# Design review: a minibinder against a Marivivens Tat pathway signal protein

Target sequence: MKFLTPALVATTALIAPSFASAAQVTLTTHMRNYGGEDAYLGYYLTDASGQYVRHLWIASGKSRWWDHLSGWYAGTGGSSSEISGLSGASLGSGRTREITVDVEDALINAGYQIRVDVAVEHMPNSHAEIIVPLDDANKGQSVPGRGYIATFTFDM

Starting binder sequence: MKLSEKEIEKIYNFVRIFLNLYPEENLTAEEIYKKYLKAKGKTYSEDFSKEEYELFKKFLKELQ

Here is the predicted structure of the unmutated complex.
């Protein structure tokens, strides 16, 4: 009964409405032909100052390289509870991938940024290679990366 | 020892990506080569290769 009373009442009254108030955000990443191993990518939200807000997606088959995604890892700490169900395979050189995630409506058009970190084994790490405001002005706009990413686009 | 074409291409790509990511650092070929060795779990003092170092100098000059 104590387990049910303090946690359940506070959380259960609130979870269902938040799920109903989410948008599907599609993240499309086109990789340059950088010529190397498949890339690990960490997708996350920050506030306007760059402080971590939450995890979006991790494209990686191996957890031992996650700390090379420094902004993503500093925020998540590799926590399985935060990243569970929001993960997939690494992304190869020259490949394109589309990922769809649910994002709470309250975070859209509210001053938050999508950020993407990239790491490739035996190559330089790329921290925050993509920084783009999560808003209507930037949806559908292709953003070039500095190193591994040819273009990044989100839509909603 | 002689580097394969694939190994030469990997060095070229490392230099190219590094310069795109860090255009303002103005690092020397030696400094970039040290970072390459570190990324491969190697060290400059134990794993220096003149053939590799000459490629770093060549590609840095070509790509700047």
């Amino acid at each position: 009964m104590k387990f049910l009373t303090p946690a359940l009442v506070a959380t259960t009254a609130l979870i269902a409405p938040s799920f109903a108030s989410a948008a599907q955000v599609t993240l499309t990443t086109h990789m340059r032909n950088y010529g190397g191993e498949d890339a690990y990518l960490g997708y996350y939200l920050t506030d306007a100052s760059g402080q971590y807000v939450r995890h979006l997606w991790i494209a990686s088959g191996k957890s031992r390289w996650w700390d090379h995604l420094s902004g993503w890892y500093a925020g998540t700490g590799g926590s399985s509870s935060e990243i569970s169900g929001l993960s997939g395979a690494s992304l190869g050189s020259g490949r394109t991938r589309e990922i769809t995630v649910d994002v709470e409506d309250a975070l859209i058009n509210a001053g938050y940024q999508i950020r993407v970190d990239v790491a490739v084994e035996h190559m330089p790490n790329s921290h925050a290679e993509i920084i783009v405001p999560l808003d209507d002005a930037n949806k559908g706009q292709s953003v070039p990366g500095r190193g591994y990413i040819a273009t990044f686009t989100f839509d909603m | 020892m002689k580097l394969s074409e694939k190994e030469i291409e990997k060095i070229y790509n490392f230099v190219r990506i590094f310069l795109n990511l860090y255009p303002e650092e103005n690092l020397t070929a030696e400094e970039i080569y040290k970072k390459y060795l570190k990324a491969k779990g190697k060290t400059y003092s134990e794993d220096f290769s003149k053939e590799e170092y000459e490629l770093f100098k060549k590609f840095l000059k070509e790509l700047q």

The target was a Tat pathway signal protein from Marivivens, possibly a single domain of it. The site lay almost entirely on three target loops, R32–G36, V120–H127 and R146–Y148, with the helical H68 alongside. The 64-residue binder laid its first helix across all three loops, while its second helix touched target H122.

All structures and outcomes were computed, with each effect inferred by comparing predicted interfaces rather than by measurement. The best design at any point served as the reference for the next trial.

## The middle of the first helix

The F14L variant was compared with the starting design, and its predicted binding was weaker. Binder F14 had rested against target H122, M123 and P124, whereas leucine reached only M123. The binder shifted, bringing its K10 onto target N33–G35 and drawing its A39 and K40 away from H122. The broad aromatic ring probably covered this loop in a way that leucine could not.

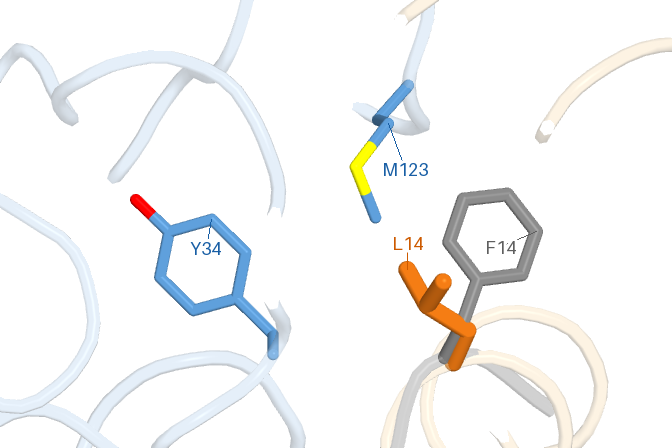
F14L beside target Y34 and M123, with the old binder laid onto the new pose, the old side chain gray, the new one orange and target residues blue. Only one of the repeated predictions is pictured each time, with dashes for its possible hydrogen bonds; some don't hold up in repeat predictions, and the text doesn't count them.

I17R was predicted to bind the target more loosely than the reference. Binder I17 had sat among target Y34, M123, P124 and Y148. Arginine kept all but Y34, and binder L21 lost touch with target R146. A long, charged side chain was probably a poor match for this largely nonpolar patch.

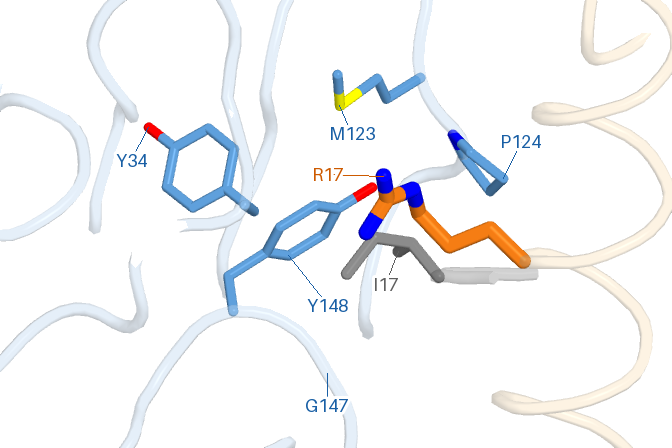
I17R among target Y34, M123, P124, G147 and Y148.

## The second helix and the H122 loop

For predicted binding, A39Q was beneficial, and it became the reference. On the binder's second helix, A39 had simply touched target H122. Glutamine lay against target N125 and hydrogen-bonded to its backbone, a plausible use for an amide beside an exposed loop. The pose also changed: binder Y36 settled onto target H122 and binder N20 bonded to the backbone of target R146, although binder Y22 gave up its bond to N125. The gain may have owed something to this wider rearrangement.

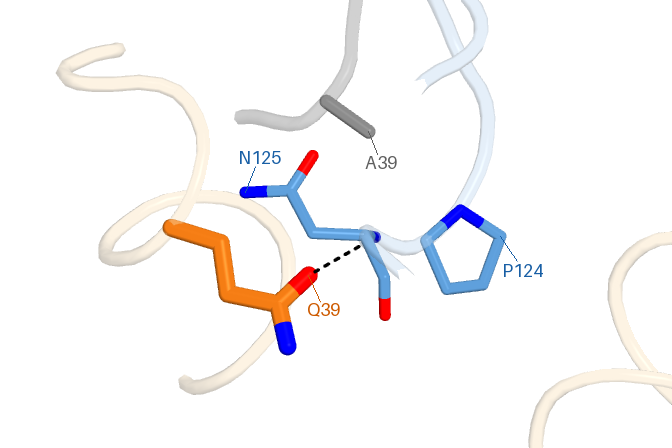
A39Q next to target P124 and N125, with the old binder laid onto the new pose.

Relative to the new reference, Y36T seemed to disfavor complex formation strongly in the model. Binder Y36 had covered target H122, M123 and P124 and hydrogen-bonded to the H122 backbone. Threonine made no lasting contact. It also carries a hydroxyl, but presumably lacked the length to deliver it and had no ring to lay over the loop.

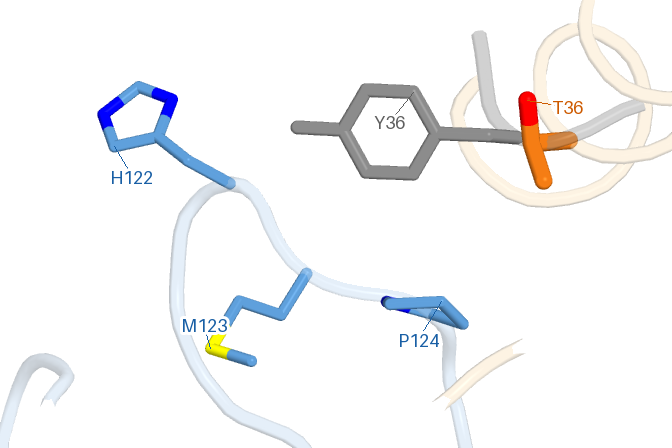
Y36T facing target H122, M123 and P124.

The F14A/K40L variant was judged a much weaker binder in the prediction. In the reference, binder K40 hydrogen-bonded to target N125 and to the backbones of V120 and M123, while binder F14 covered H122–P124. Neither replacement held onto the target, and the pose moved. A nonpolar surface and a set of polar bonds disappeared together, so the loss could not be assigned to either change.

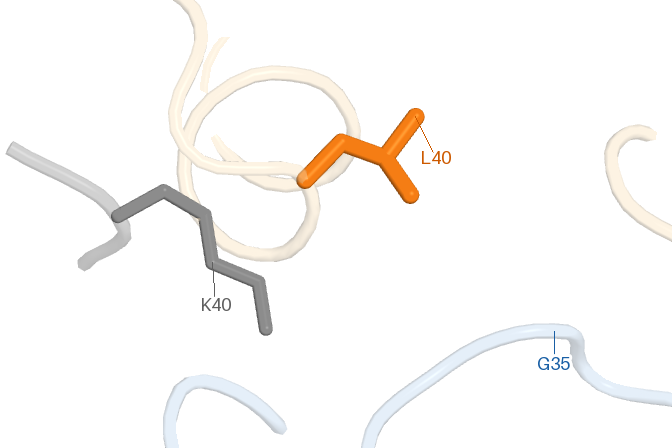
K40L from the F14A/K40L variant, with target G35 drawn and the old binder laid onto the new pose.

F14W was expected to bind far more loosely than the reference. Tryptophan kept the packing with target M123 and P124 and added a hydrogen bond to the H122 backbone. However, the binder shifted, its N13 lost a bond to target Y34, and its Y36 no longer packed against H122. Taken with the leucine result, this suggested a space fitted to phenylalanine, with little tolerance for smaller or larger groups.

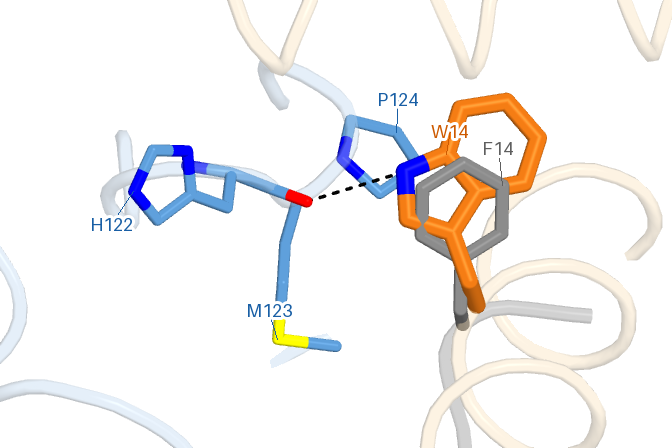
F14W against target H122, M123 and P124.

For computed binding, K40Y was detrimental. Tyrosine preserved the lysine's hydrogen bonds to target V120, M123 and N125, and traded packing on N125 for packing on W65 and H68. Elsewhere, binder L21 lost contact with target R146. The contacts did not clearly explain the decline, though lysine's charged, flexible tip may have suited these backbone groups better.

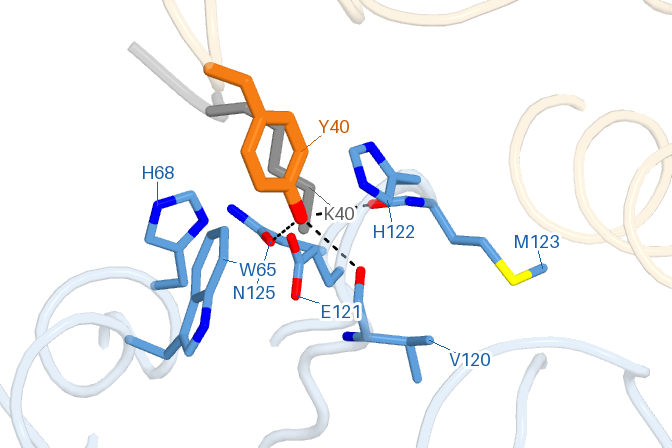
K40Y among target W65, H68, V120, E121, H122, M123 and N125.

Compared with the reference, Y22M appeared to disfavor the modelled complex. Binder Y22, in the loop after the first helix, had only grazed target N125, whereas methionine packed against P124. The pose shifted, costing binder Y36 its packing on target H122 and M123 and binder Q39 its bond to N125. The new contact apparently did not make up for that disturbance.

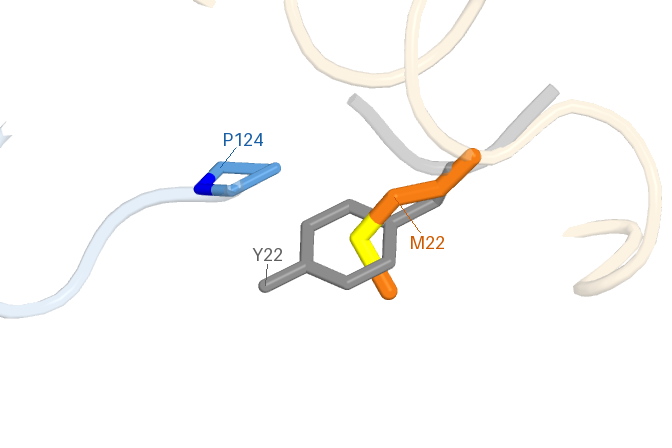
Y22M near target P124, with the old binder laid onto the new pose.

The Y36F/K42E variant was rated far below the reference in predicted binding. No reliable pose emerged, so its contacts could not be read. In the reference, binder Y36 and the loop residue K42 had both hydrogen-bonded to target H122. Phenylalanine removed the tyrosine hydroxyl and glutamate reversed the lysine's charge; either change, or both, could have been responsible.

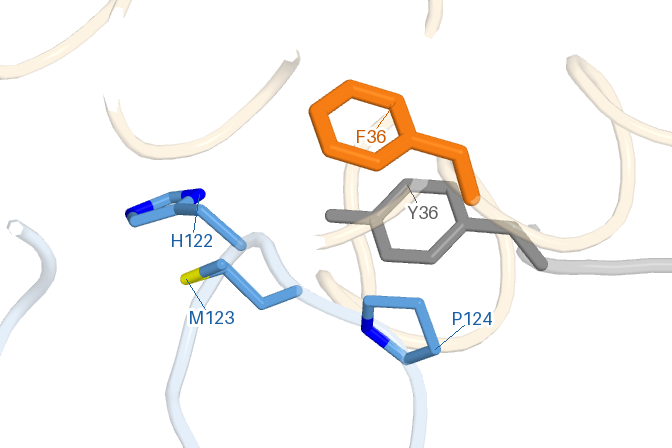
Y36F from the Y36F/K42E variant, laid onto the reference pose beside target H122, M123 and P124.

## Around target Y148, N125 and R146

I17V was predicted to bind about as well as the reference, which was retained. Isoleucine had packed against target G147 and Y148 in this pose, and valine touched M123 and Y148. Binder N20 lost its bond to the backbone of target R146 at no evident cost. Unlike arginine, valine kept the compact, branched, nonpolar character that this position seemed to need.

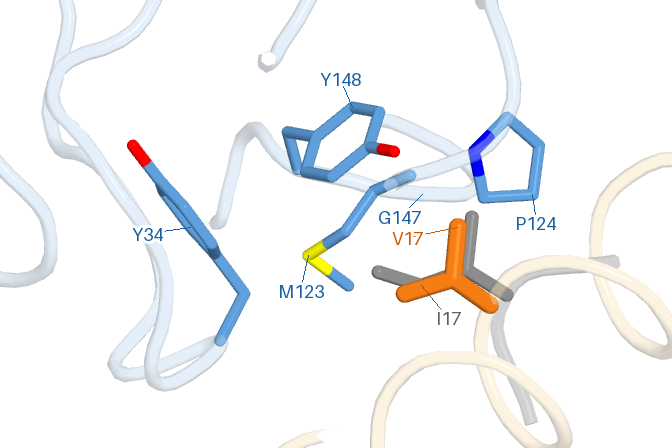
I17V among target Y34, M123, P124, G147 and Y148.

For modelled binding, Y22H/D47R was strongly detrimental. Histidine grazed target N125 much as tyrosine had. Binder D47, in a loop beyond the second helix, had hydrogen-bonded to target H122, and arginine made no stable contact. The binder moved, and its Y36 lost packing on H122 and M123. Losing the aspartate was a plausible cause, but Y22M had already shown that changing position 22 alone could upset the pose.

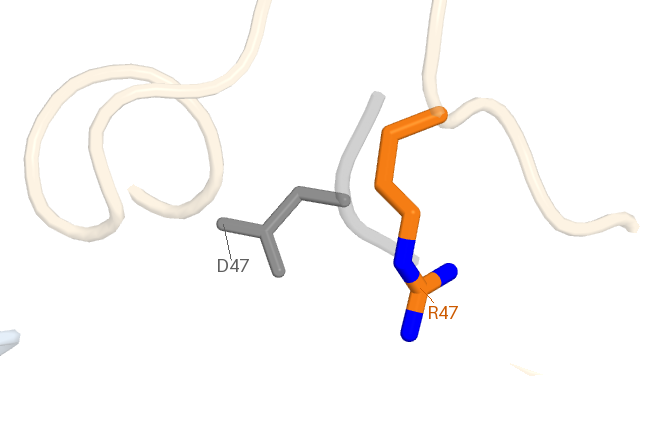
D47R from the Y22H/D47R variant, with the old binder laid onto the new pose and no target residue near enough to draw.

Against the reference, I17S/L21N seemed to disfavor complex formation heavily in the prediction. It gave no trustworthy pose. Binder I17 had lain against target G147 and Y148, and binder L21 against S126 and R146. Two nonpolar residues on successive turns of the first helix became polar at once, and this trial alone could not separate their effects.

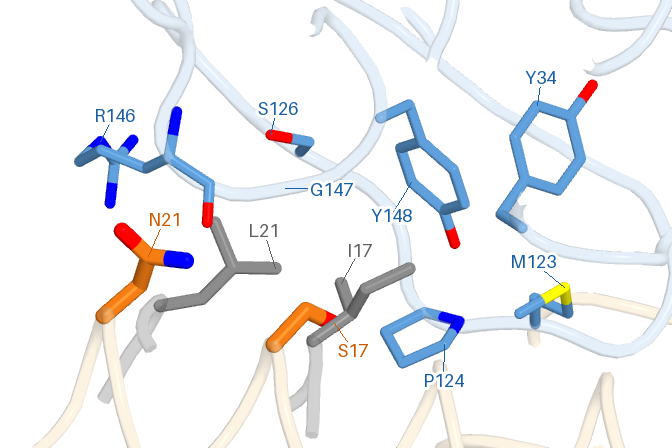
I17S/L21N laid onto the reference pose, with target Y34, M123, P124, S126, R146, G147 and Y148.

The L21A variant was assessed next, and its computed binding was far weaker. Alanine touched target P124 in place of S126 and R146. The binder shifted, making new contacts with target R32 and N33 while its N13 lost the bond to Y34 and its Y36 lost packing on H122. A methyl group was probably too short to hold this end of the helix in place.

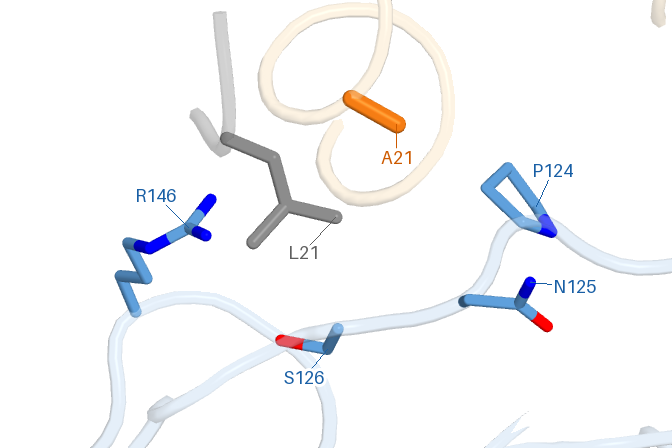
L21A near target P124, N125, S126 and R146.

L21N alone was predicted to bind more tightly, and it joined A39Q in the reference. Where leucine had only packed, asparagine hydrogen-bonded to target R146 and the backbone of N125. Binder R16 also gained a bond to the backbone of target G147. Asparagine, close to leucine in size, probably preserved the reach that alanine lacked while better matching these polar neighbors. The result also implicated I17S in the earlier double change, since those two variants differed only there.

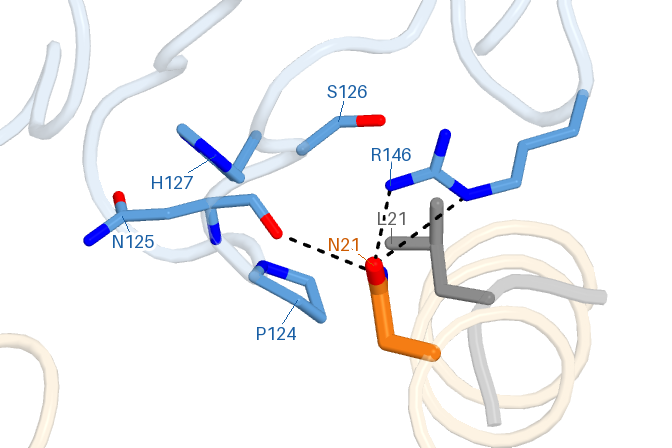
L21N beside target P124, N125, S126, H127 and R146.

## The first helix, from target G35 to R146

For expected binding, E9D/K10R was beneficial, and both changes were carried forward. Binder position 9 stayed peripheral, brushing target Y34 and G35 instead of N33 and Y34. R10 kept the lysine's packing on target G35, G36 and M123 and added a hydrogen bond to the H122 backbone. Arginine's broad hydrogen-bonding head made it the likelier contributor, but neither change was tried alone.

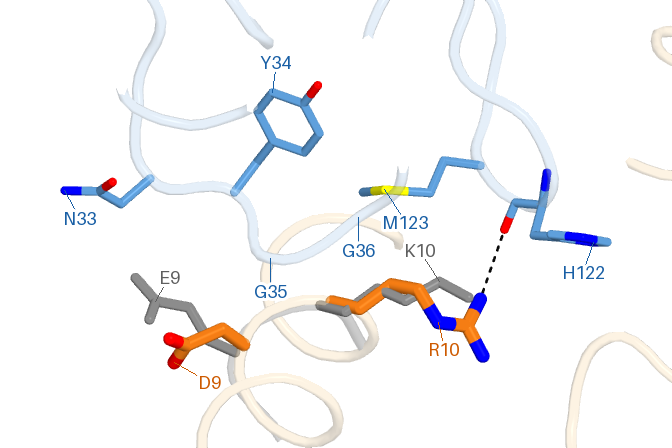
E9D/K10R beside target N33, Y34, G35, G36, H122 and M123.

Relative to this reference, R10G appeared to disfavor the predicted complex sharply. Glycine lost all the arginine's contacts. Binder K6 also left target G35, and binder Y36 lost both its packing and its bond to target H122. A long side chain here probably tied the two target loops to the binder, and glycine may also have loosened the helix.

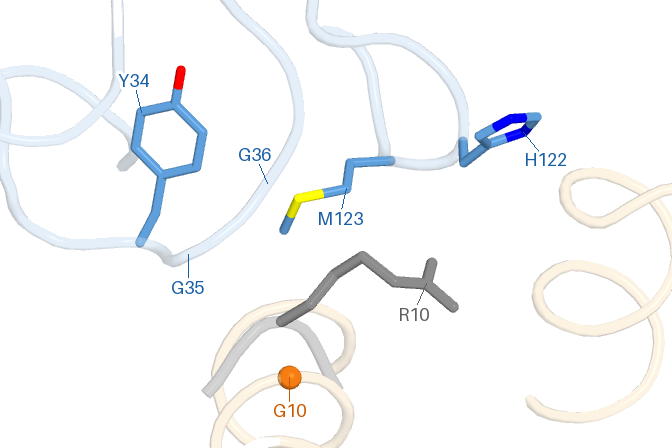
R10G facing target Y34, G35, G36, H122 and M123.

The N20Q variant was judged roughly equivalent in predicted binding and was not adopted. Binder N20 had hydrogen-bonded to the backbone of target R146. Glutamine packed against that residue instead, while binder R16 picked up a bond to its backbone. This exchange may explain why either amide served.

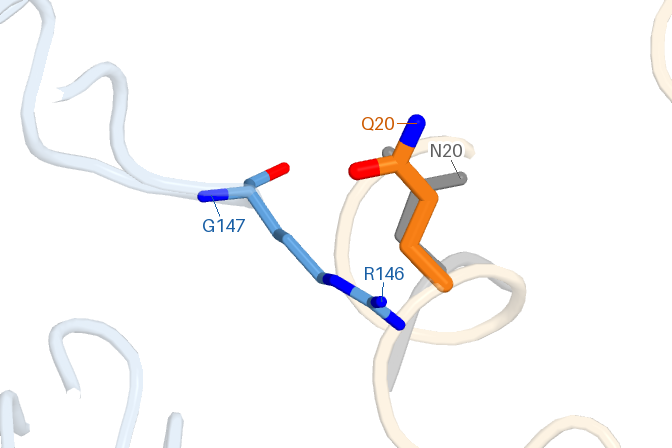
N20Q next to target R146 and G147.

D9F was modelled as binding much more loosely. Binder D9 had hardly touched the target, whereas phenylalanine packed against target N33, Y34 and G35. Other contacts slipped: binder K6 with target G35, binder D47's packing on H122, and binder Y36's bond to the M123 backbone. The bulky ring may have disturbed how the binder sat, so more contact locally did not mean a better interface.

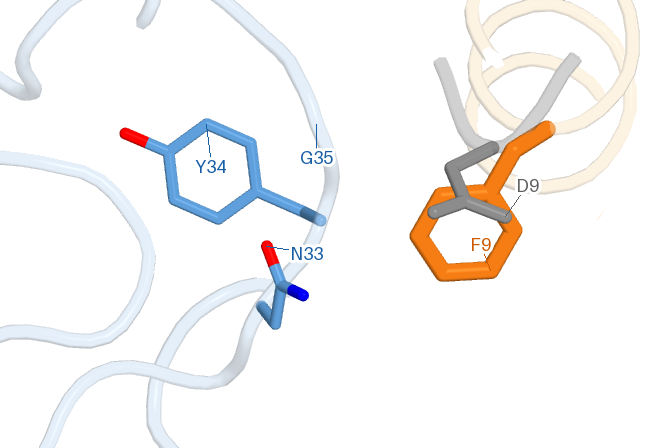
D9F against target N33, Y34 and G35.

For predicted binding, N13L was highly detrimental. Binder N13 had both packed against target Y34 and hydrogen-bonded to its backbone. Leucine kept the packing but could not make the bond. Binder R16 and N21 also lost their respective bonds to target G147 and R146. As the two side chains are similar in size, the amide probably mattered for positioning the helix.

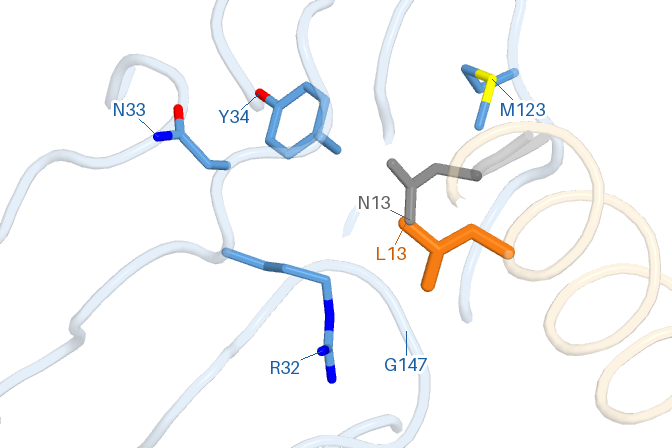
N13L among target R32, N33, Y34, M123 and G147.

## The whole interface

The best design combined E9D/K10R/L21N/A39Q. Its predicted binding was far better than that of the starting design, and its interface was modelled with confidence.

Final binder sequence: MKLSEKEIDRIYNFVRIFLNNYPEENLTAEEIYKKYLKQKGKTYSEDFSKEEYELFKKFLKELQ

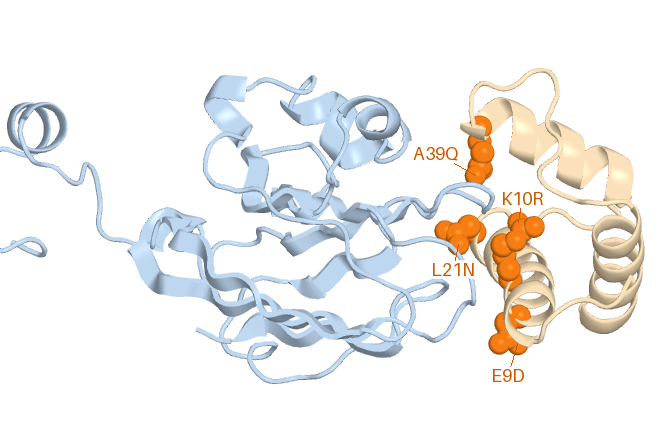
The final complex, with the target pale blue, the binder pale orange and side chains that differ from the start shown as orange spheres.

The predictions favored a binder that covered target H122–P124 with well-fitted aromatic rings and surrounded them with hydrogen bonds, many to loop backbone. On the binder, that meant phenylalanine at 14 and tyrosine at 36, with isoleucine or valine at 17 against target Y148.

The favored polar residues on the first helix were R10, spanning target G35, G36 and the H122 loop; N13, bonded to target Y34; and N21, bonded to target S126 and R146 in the final model. On the second helix, they were Q39 at target N125 and K40 at V120, M123 and N125. Binder position 20 accepted either amide. Binder Y22 was best left alone, and the same probably held for K42 and D47, though these were changed only in pairs.

The predictions argued against shortening binder positions 10, 21 or 36 to small residues, resizing 14, making 17 polar or charged, removing the amide at 13, and placing aromatic rings at 9 or 40. They favored new contacts that left the rest of the interface seated, particularly binder Y36 on the target's H122 loop.